# Binder design review: a TetR-type helix-turn-helix protein

An arginine stands on a helix of the target, its long, charged side chain next to a strip of small and hydrophobic residues. This site belongs to an HTH TetR-type domain-containing protein from an unclassified Acidobacteriota bacterium, and the binder is a 93-residue minibinder. All structures and effects of sequence changes described here are computed, not measured.

Target sequence: MEAALEATRTALVHHDDSVPGRLMTSAIALFARKGYAATTVREIVEAAGVTKPVLYYHFGSKEGIFLAMMGEALREFEATATGALGTRGSAEERILRFFDSMFALMLEHLDVMRVLEAIYYGPPQGAPFFDFEVIHKRFIEILGRLIREGVESGEFRPGDPDDLTWAILGPFEVVRGMSFSHPEMDFGRDTLARLLKVVFEGLRAAHEKELVQ

Starting binder: DEFKKKKDLIKKVLSELSKEMPPEDRKKIEEFLKEIEKMDSDFELMLAASDYDGDILIVIMQVLKLVLNSPGELDFEEILKKAKERLKKILKR

Folding the sequences together gives this model.
């Protein structure tokens, strides 16, 4: 755990010294700090220590570097989700690992998350189109699959899969929101795990009593 | 089957656009077109596109946007015209 956290922290500070890496890091930081619309190509290249033609060669434009940022986020989401799905265990264990992995990914890329929140939940910034709904659909698909498996196996009590999905999603959204709005309160992966266990205890309790009767 | 029709249109439009690109970029478009042959969802197309960068990423993403978000009957010449117009505006620096 500590070694992995230090590697993550080091990667965020100096994770890629290549020219495209420095450009991406600079763009993400500027987009997060002052917004997409207010950030210029000149500011990005100056922060990265290169020239405008270098940015145009690697990314094509400010729009291109934003799309590359979103593409990297998409790739990391899928890799993390696939890794969590490939594990074995009960539906509850797999859902816990899935959410823990997603929360860890979010913490690893806080600046990217700030850009995403500003663009998709705030006022228009003129950012290029990236269909964020495909990520949401994939996330819900994965969670819904795990929930249906738990219901079909008898691990979870019967219920509307959509209601069960929202009940399990709630703690994740609360902890995510609190992490951003109240960083001083140390809301993190442990809090998420505890809240999810409360929900799962509710899902299992009636099942155990029925079996004893 | 509507996804297959959209995918075929994406391939046709990207192939035509690639003719105006440098040979090395044209080869990258051809690689993308081959890679997506077995793909069956918008998510997979977006994920495959995300492995590219620069002008290639911009070209691929604009065509995906125009075709995948089109609600009605798809016209190759109309989509190609819109793609060329958007790319000219985007690539002006």
């Amino acid at each position: 755990m500590e070694a992995a956290l230090e590697a993550t922290r080091t990667a965020l500070v100096h994770h890629d010294d290549s020219v495209p890496g420095r450009l991406m890091t600079s763009a993400i930081a500027l987009f997060a700090r002052k917004g997409y619309a207010a950030t210029t190509v000149r500011e990005i290249v100056e922060a990265a220590g290169v020239t405008k033609p270098v940015l145009y060669y690697h990314f094509g434009s400010k729009e291109g570097i934003f799309l590359a940022m979103m593409g990297e986020a998409l790739r990391e989401f899928e890799a993390t989700a696939t890794g969590a799905l490939g594990t074995r265990g009960s539906a509850e264990e797999r859902i816990l690992r899935f959410f823990d992995s997603m929360f860890a990914l979010m913490l690893e890329h806080l600046d990217v998350m700030r850009v995403l929140e500003a663009i998709y939940y705030g006022p228009p910034q003129g950012a290029p189109f990236f269909d964020f709904e495909v990520i949401h659909k994939r996330f819900i698909e994965i969670l819904g699959r795990l929930i249906r498996e738990g219901v079909e196996s008898g691990e979870f009590r019967p219920g509307d899969p959509d209601d069960l999905t929202w009940a399990i999603l709630g703690p994740f959204e609360v902890v995510r929101g609190m992490s951003f709005s109240h960083p001083e309160m140390d809301f993190g992966r442990d809090t998420l795990a505890r809240l999810l266990k409360v929900v799962f205890e509710g899902l299992r309790a009636a099942h155990e009593k029925e079996l004893v009767q | 089957d509507e996804f297959k029709k959209k995918k075929d249109l994406i391939k046709k439009v990207l192939s035509e656009l690639s003719k105006e690109m440098p040979p090395e970029d044209r080869k990258k478009i051809e690689e993308f077109l081959k890679e997506i042959e077995k793909m069956d969802s918008d998510f997979e197309l977006m994920l495959a596109a995300s492995d590219y960068d620069g002008d290639i990423l911009i070209v691929i993403m604009q065509v995906l946007k125009l075709v995948l978000n089109s609600p009605g009957e798809l016209d190759f010449e109309e989509i190609l015209k819109k793609a060329k117009e958007r790319l000219k505006k985007i690539l002006k620096r």

That arginine is target Arg75. From the binder's third helix, Leu47 and Ser50 rest against it, Phe43 lies among target Leu74, Phe77, Glu78, Val134 and Arg138, and Met46 meets target Phe130. The fourth helix covers target Gly60, Gly64, Leu67 and Ala68 and reaches the loop bearing Phe129. Every edit is to the binder and is made on the current lead, initially this starting sequence.

## Design 1: L57P/I90M

L57P/I90M on the binder leaves predicted binding flat against the current lead. Leu57 touches target Leu67 and Ala68, while proline keeps only Leu67. Ile90, in the fifth helix, grazes target Ser61 and Glu63, and methionine finds no steady partner. Proline often disrupts helices, but it may be tolerated this near the start of the fourth. Neither edit is kept.

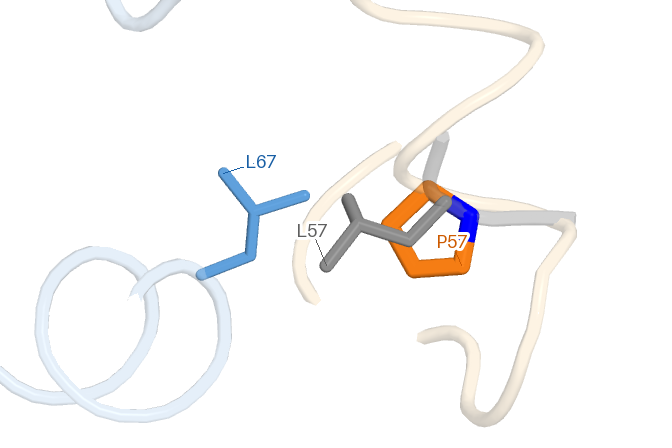
L57P beside target Leu67, with the old binder laid onto the new pose, the old side chain in gray, the new in orange and target residues in blue. Here and below, any dashes link polar atoms that lie close in one sampled model; some don't hold up in repeat predictions, and the text doesn't count them.

## Design 2: L47D/Q62R

The binder is changed by L47D/Q62R, and predicted binding is impaired. Leu47 lies against target Leu74, Arg75 and Glu78, whereas Gln62, in the fourth helix, has no steady contact. The variant cannot be placed reliably on the target. Aspartate plausibly removes hydrophobic cover and brings negative charge near Glu78, though Arg62 may share the blame. The lead stands.

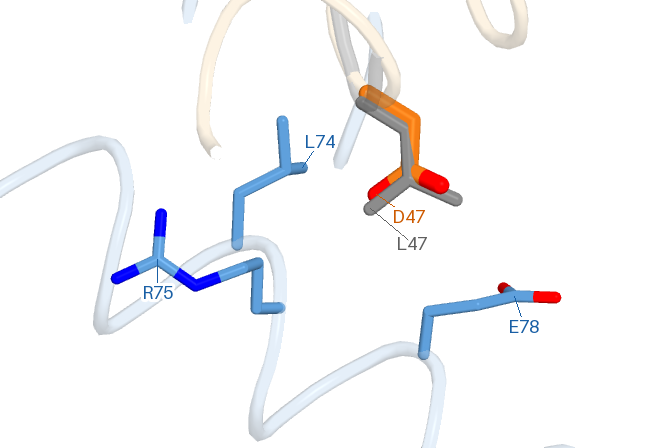
L47D with target Leu74, Arg75 and Glu78, the variant laid onto the earlier design's pose.

## Design 3: D51Y/L91F

If D51Y/L91F is made, binding is predicted to be far better. Asp51, in the third helix, only brushes target Arg75. Tyrosine lies against Arg75, Ala4 and Ala7, and hydrogen-bonds to Thr8 and the Ala4 backbone. Position 91, in the fifth helix, has no steady target contact with either side chain. The new contacts point to Tyr51, although the edits are not tested apart. This design becomes the current lead.

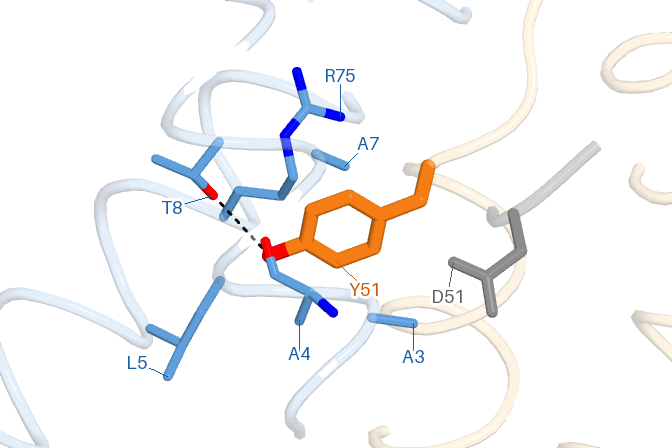
D51Y with target Arg75 and the stretch from Ala3 to Thr8.

## Design 4: M46L/R93E

M46L/R93E is flagged as probably neutral for predicted affinity. Met46 in the lead spans target Phe130, Asp131 and Val134, and the shorter leucine retains only Val134. The terminal Arg93 leans on target Tyr56 and hydrogen-bonds to the Gly60 backbone, while glutamate merely skims Tyr56, Ser61 and Lys62. These lost contacts appear dispensable here. The lead is unchanged.

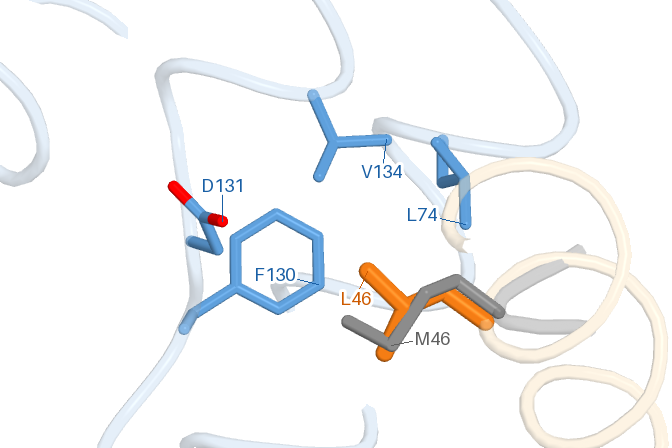
M46L with target Leu74, Phe130, Asp131 and Val134.

## Design 5: L57Y

Judged against the current lead, L57Y confers diminished predicted binding. Tyrosine keeps leucine's contacts with target Leu67 and Ala68 and adds a hydrogen bond to the Leu67 backbone, so the contacts alone do not explain the loss. Since proline is tolerated in Design 1, a large ring may simply fit poorly against this helix. Leu57 stays.

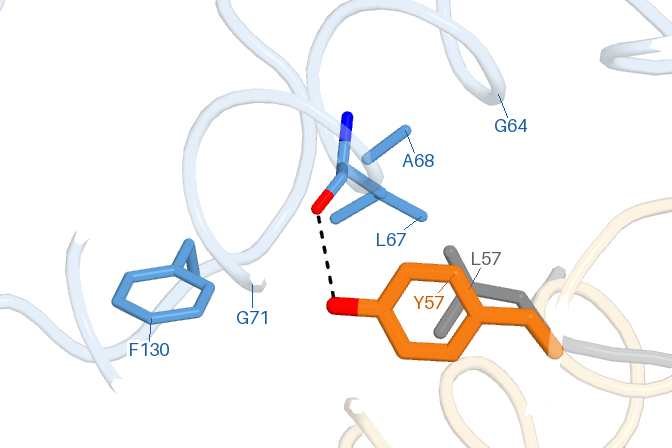
L57Y with target Gly64, Leu67, Ala68, Gly71 and Phe130.

## Design 6: Y51V/G54F

For Y51V/G54F, binding is expected to fall sharply. No dependable bound arrangement emerges. Valine probably lacks the reach of Tyr51 toward target Ala4, Ala7 and Thr8. Gly54 sits in the loop between the third and fourth helices, just touching target His58, Phe59 and Gly60, where phenylalanine could crowd the target or strain the turn. Either edit could be responsible, and both are dropped.

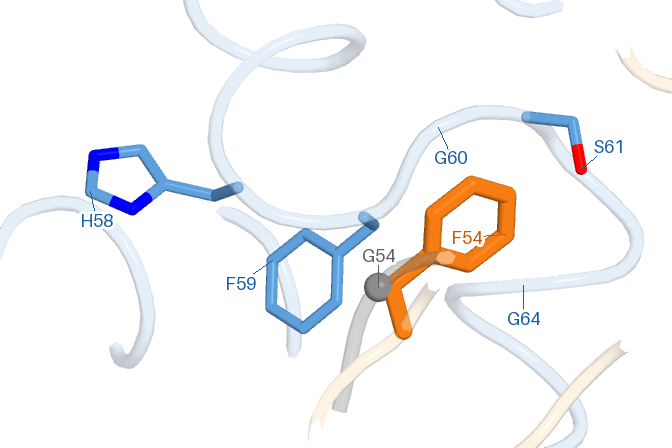
G54F with target His58, Phe59, Gly60, Ser61 and Gly64.

## Design 7: Y51F

Y51F on the binder keeps predicted binding level with the current lead. Removing the hydroxyl removes the hydrogen bonds to target Ala4 and Thr8, but the ring still meets Ala4 and Arg75 and now touches Met1 and Leu5. This suggests that aromatic packing matters more here than hydrogen bonding. Tyr51 is retained.

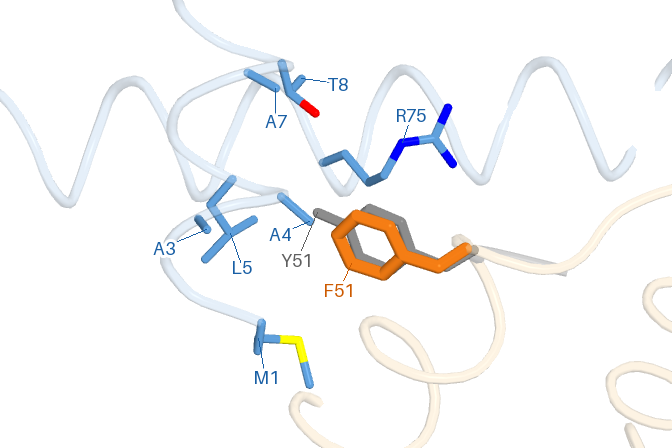
Y51F with target Arg75 and residues from Met1 to Thr8.

## Design 8: S50N/D55T

The binder is changed by S50N/D55T, and a large impairment in binding is predicted. In the lead, Ser50 sits against target Gly71, with a backbone hydrogen bond linking it to Arg75. Asp55, at the start of the fourth helix, only grazes target Gly60. The variant's position is too uncertain to read contacts from. A spot facing glycine may be too tight for asparagine, or losing the aspartate may unsettle the helix start. Neither edit goes forward.

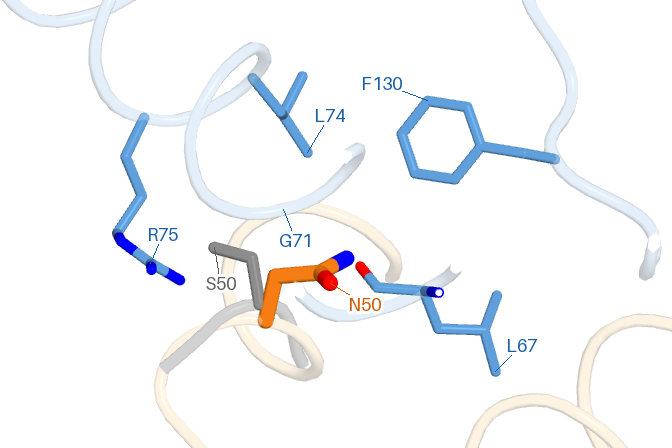
S50N with target Leu67, Gly71, Leu74, Arg75 and Phe130.

## Design 9: F43Y/M61Q

If F43Y/M61Q is made, binding is expected to be better. Tyr43 preserves the ring's contacts with target Leu74, Phe77, Glu78, Val134 and Arg138, and adds a hydrogen bond to Glu78. In the fourth helix, Gln61 keeps methionine's contact with target Leu67 but gives up Phe130. Binder Asn69 also gains a hydrogen bond to target Asp131. A hydroxyl suits a hydrophobic patch with a charged rim, but its share of the gain is not isolated. Both edits enter the current lead.

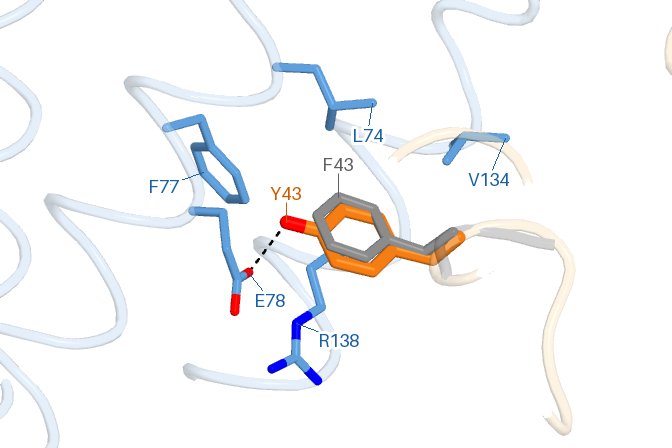
F43Y with target Leu74, Phe77, Glu78, Val134 and Arg138.

## Design 10: M46E/N69K

The flag on M46E/N69K is little or no change in predicted affinity. Glu46 keeps methionine's contact with target Val134 and loses Phe130. At the far end of the fourth helix, Lys69 stays on target Phe129 and replaces asparagine's hydrogen bond to Asp131 with a salt bridge. The effects may cancel, or both may be small. The lead stands.

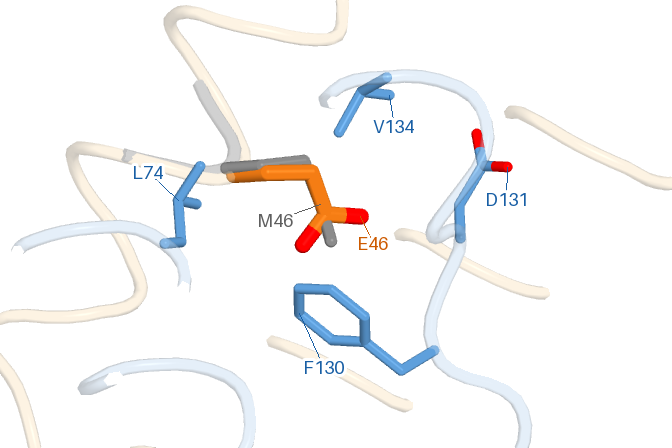
M46E with target Leu74, Phe130, Asp131 and Val134.

## Design 11: D42F

Judged against the current lead, D42F confers no real change in predicted binding. Aspartate and phenylalanine alike only brush target Val134, so this third-helix position seems too peripheral for a ring to help. Binder Leu68 picks up contact with target Asp131, while the Asn69 hydrogen bond disappears. The edit is not kept.

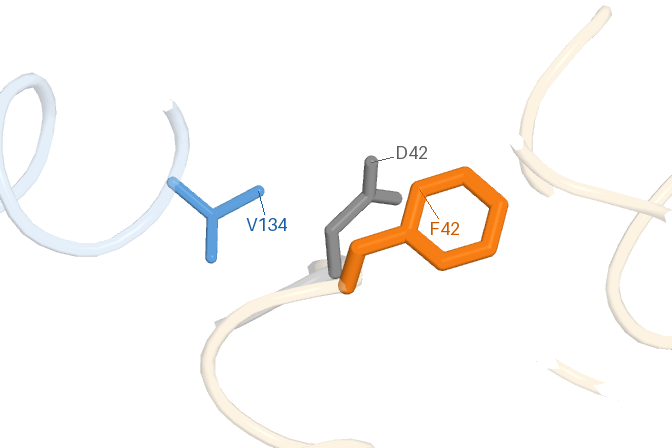
D42F beside target Val134.

## Design 12: K65V

For K65V, binding is expected to rise. Both side chains reach from the fourth helix to target Phe129, so the gain comes without a new partner. A compact, nonpolar valine probably suits that aromatic ring better than a flexible, charged lysine does. The edit is made alone, so the credit is its own, and it joins the current lead.

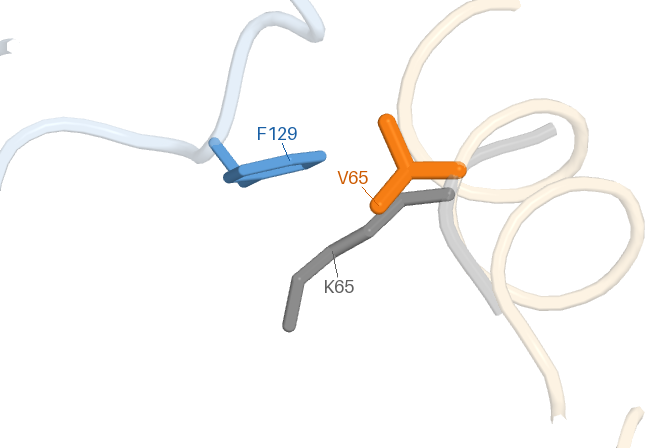
K65V beside target Phe129.

## Design 13: M46L/L80A

M46L/L80A on the binder takes predicted binding far below the current lead. Leu46 again keeps target Val134 while losing Phe130 and Asp131, and the Asn69 hydrogen bond goes too. Position 80, in the fifth helix, has no steady target contact before or after. Because M46L is tolerated in Design 4, suspicion falls on Ala80 weakening the binder's own packing, although that comparison involves an earlier lead and another accompanying edit. Both edits are dropped.

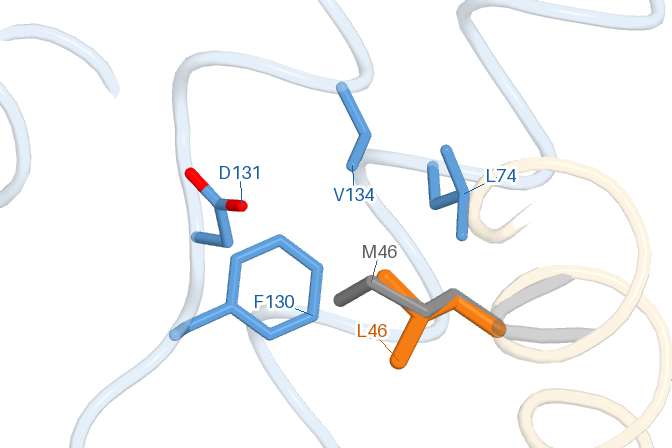
M46L with target Leu74, Phe130, Asp131 and Val134.

## Design 14: L68K

The binder is changed by L68K, with no net effect on predicted binding. Leu68, in the fourth helix, has no steady target contact. Lysine reaches target Val134 and forms a salt bridge with Asp131, while Asn69 loses its hydrogen bond to that aspartate. Trading one polar partner for another seems to gain little, perhaps because water competes for it. Leu68 stays.

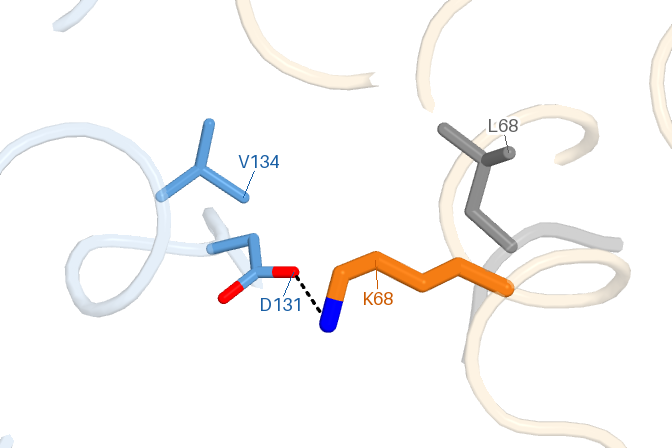
L68K with target Asp131 and Val134.

## Design 15: D42F/Q62F

If D42F/Q62F is made, binding is predicted to be poorer. Phe42 now rests on target Asp131 and Val134, while Phe62 loses glutamine's faint contacts with target Leu67 and Pro128. Target Glu63 gains a salt bridge to binder Arg86 but loses Ile90, and the Asn69 hydrogen bond is lost. D42F alone is neutral on an earlier lead, which tentatively implicates Phe62, though the contacts offer no clear cause. Neither edit is kept.

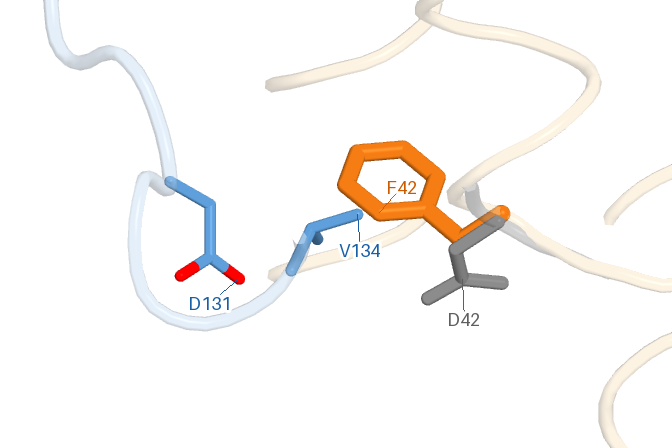
D42F with target Asp131 and Val134.

## The final design

The best overall is Design 12, which carries F43Y, D51Y, M61Q, K65V and L91F. Its predicted binding is far better than that of the start, and its interface is modelled with confidence.

Final binder: DEFKKKKDLIKKVLSELSKEMPPEDRKKIEEFLKEIEKMDSDYELMLAASYYDGDILIVIQQVLVLVLNSPGELDFEEILKKAKERLKKIFKR

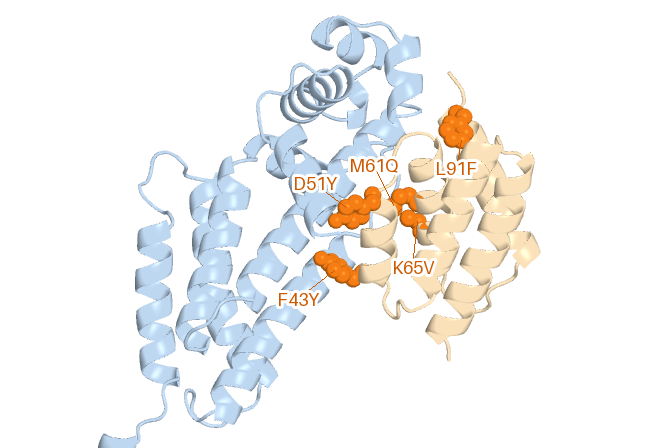
The whole final complex, with the target in pale blue, the binder in pale orange and side chains that differ from the start as orange spheres.

## What this target wants

The predictions favor a third helix that presents aromatic rings at 43 and 51, with leucine at 47 and a small residue at 50. Tyr43 fills the patch around target Leu74, Phe77 and Val134 and hydrogen-bonds to Glu78. Either tyrosine or phenylalanine serves at 51, whose lasting partner in the final complex is target Arg75. From the fourth helix, the predictions favor leucine over tyrosine at 57, against target Leu67 and Ala68, and a compact hydrophobic residue at 65, against Phe129. Ile58 and Gln61 complete that face.

Positions 42, 46 and 93 appear more forgiving, and salt bridges to target Asp131 bring no predicted gain. Beyond avoiding tyrosine at 57, the warnings come from paired edits and remain provisional: avoid an acid at 47, extra bulk at 50, 54 or 62, and replacing the ring at 51, the aspartate at 55 or the leucine at 80 with a small uncharged residue.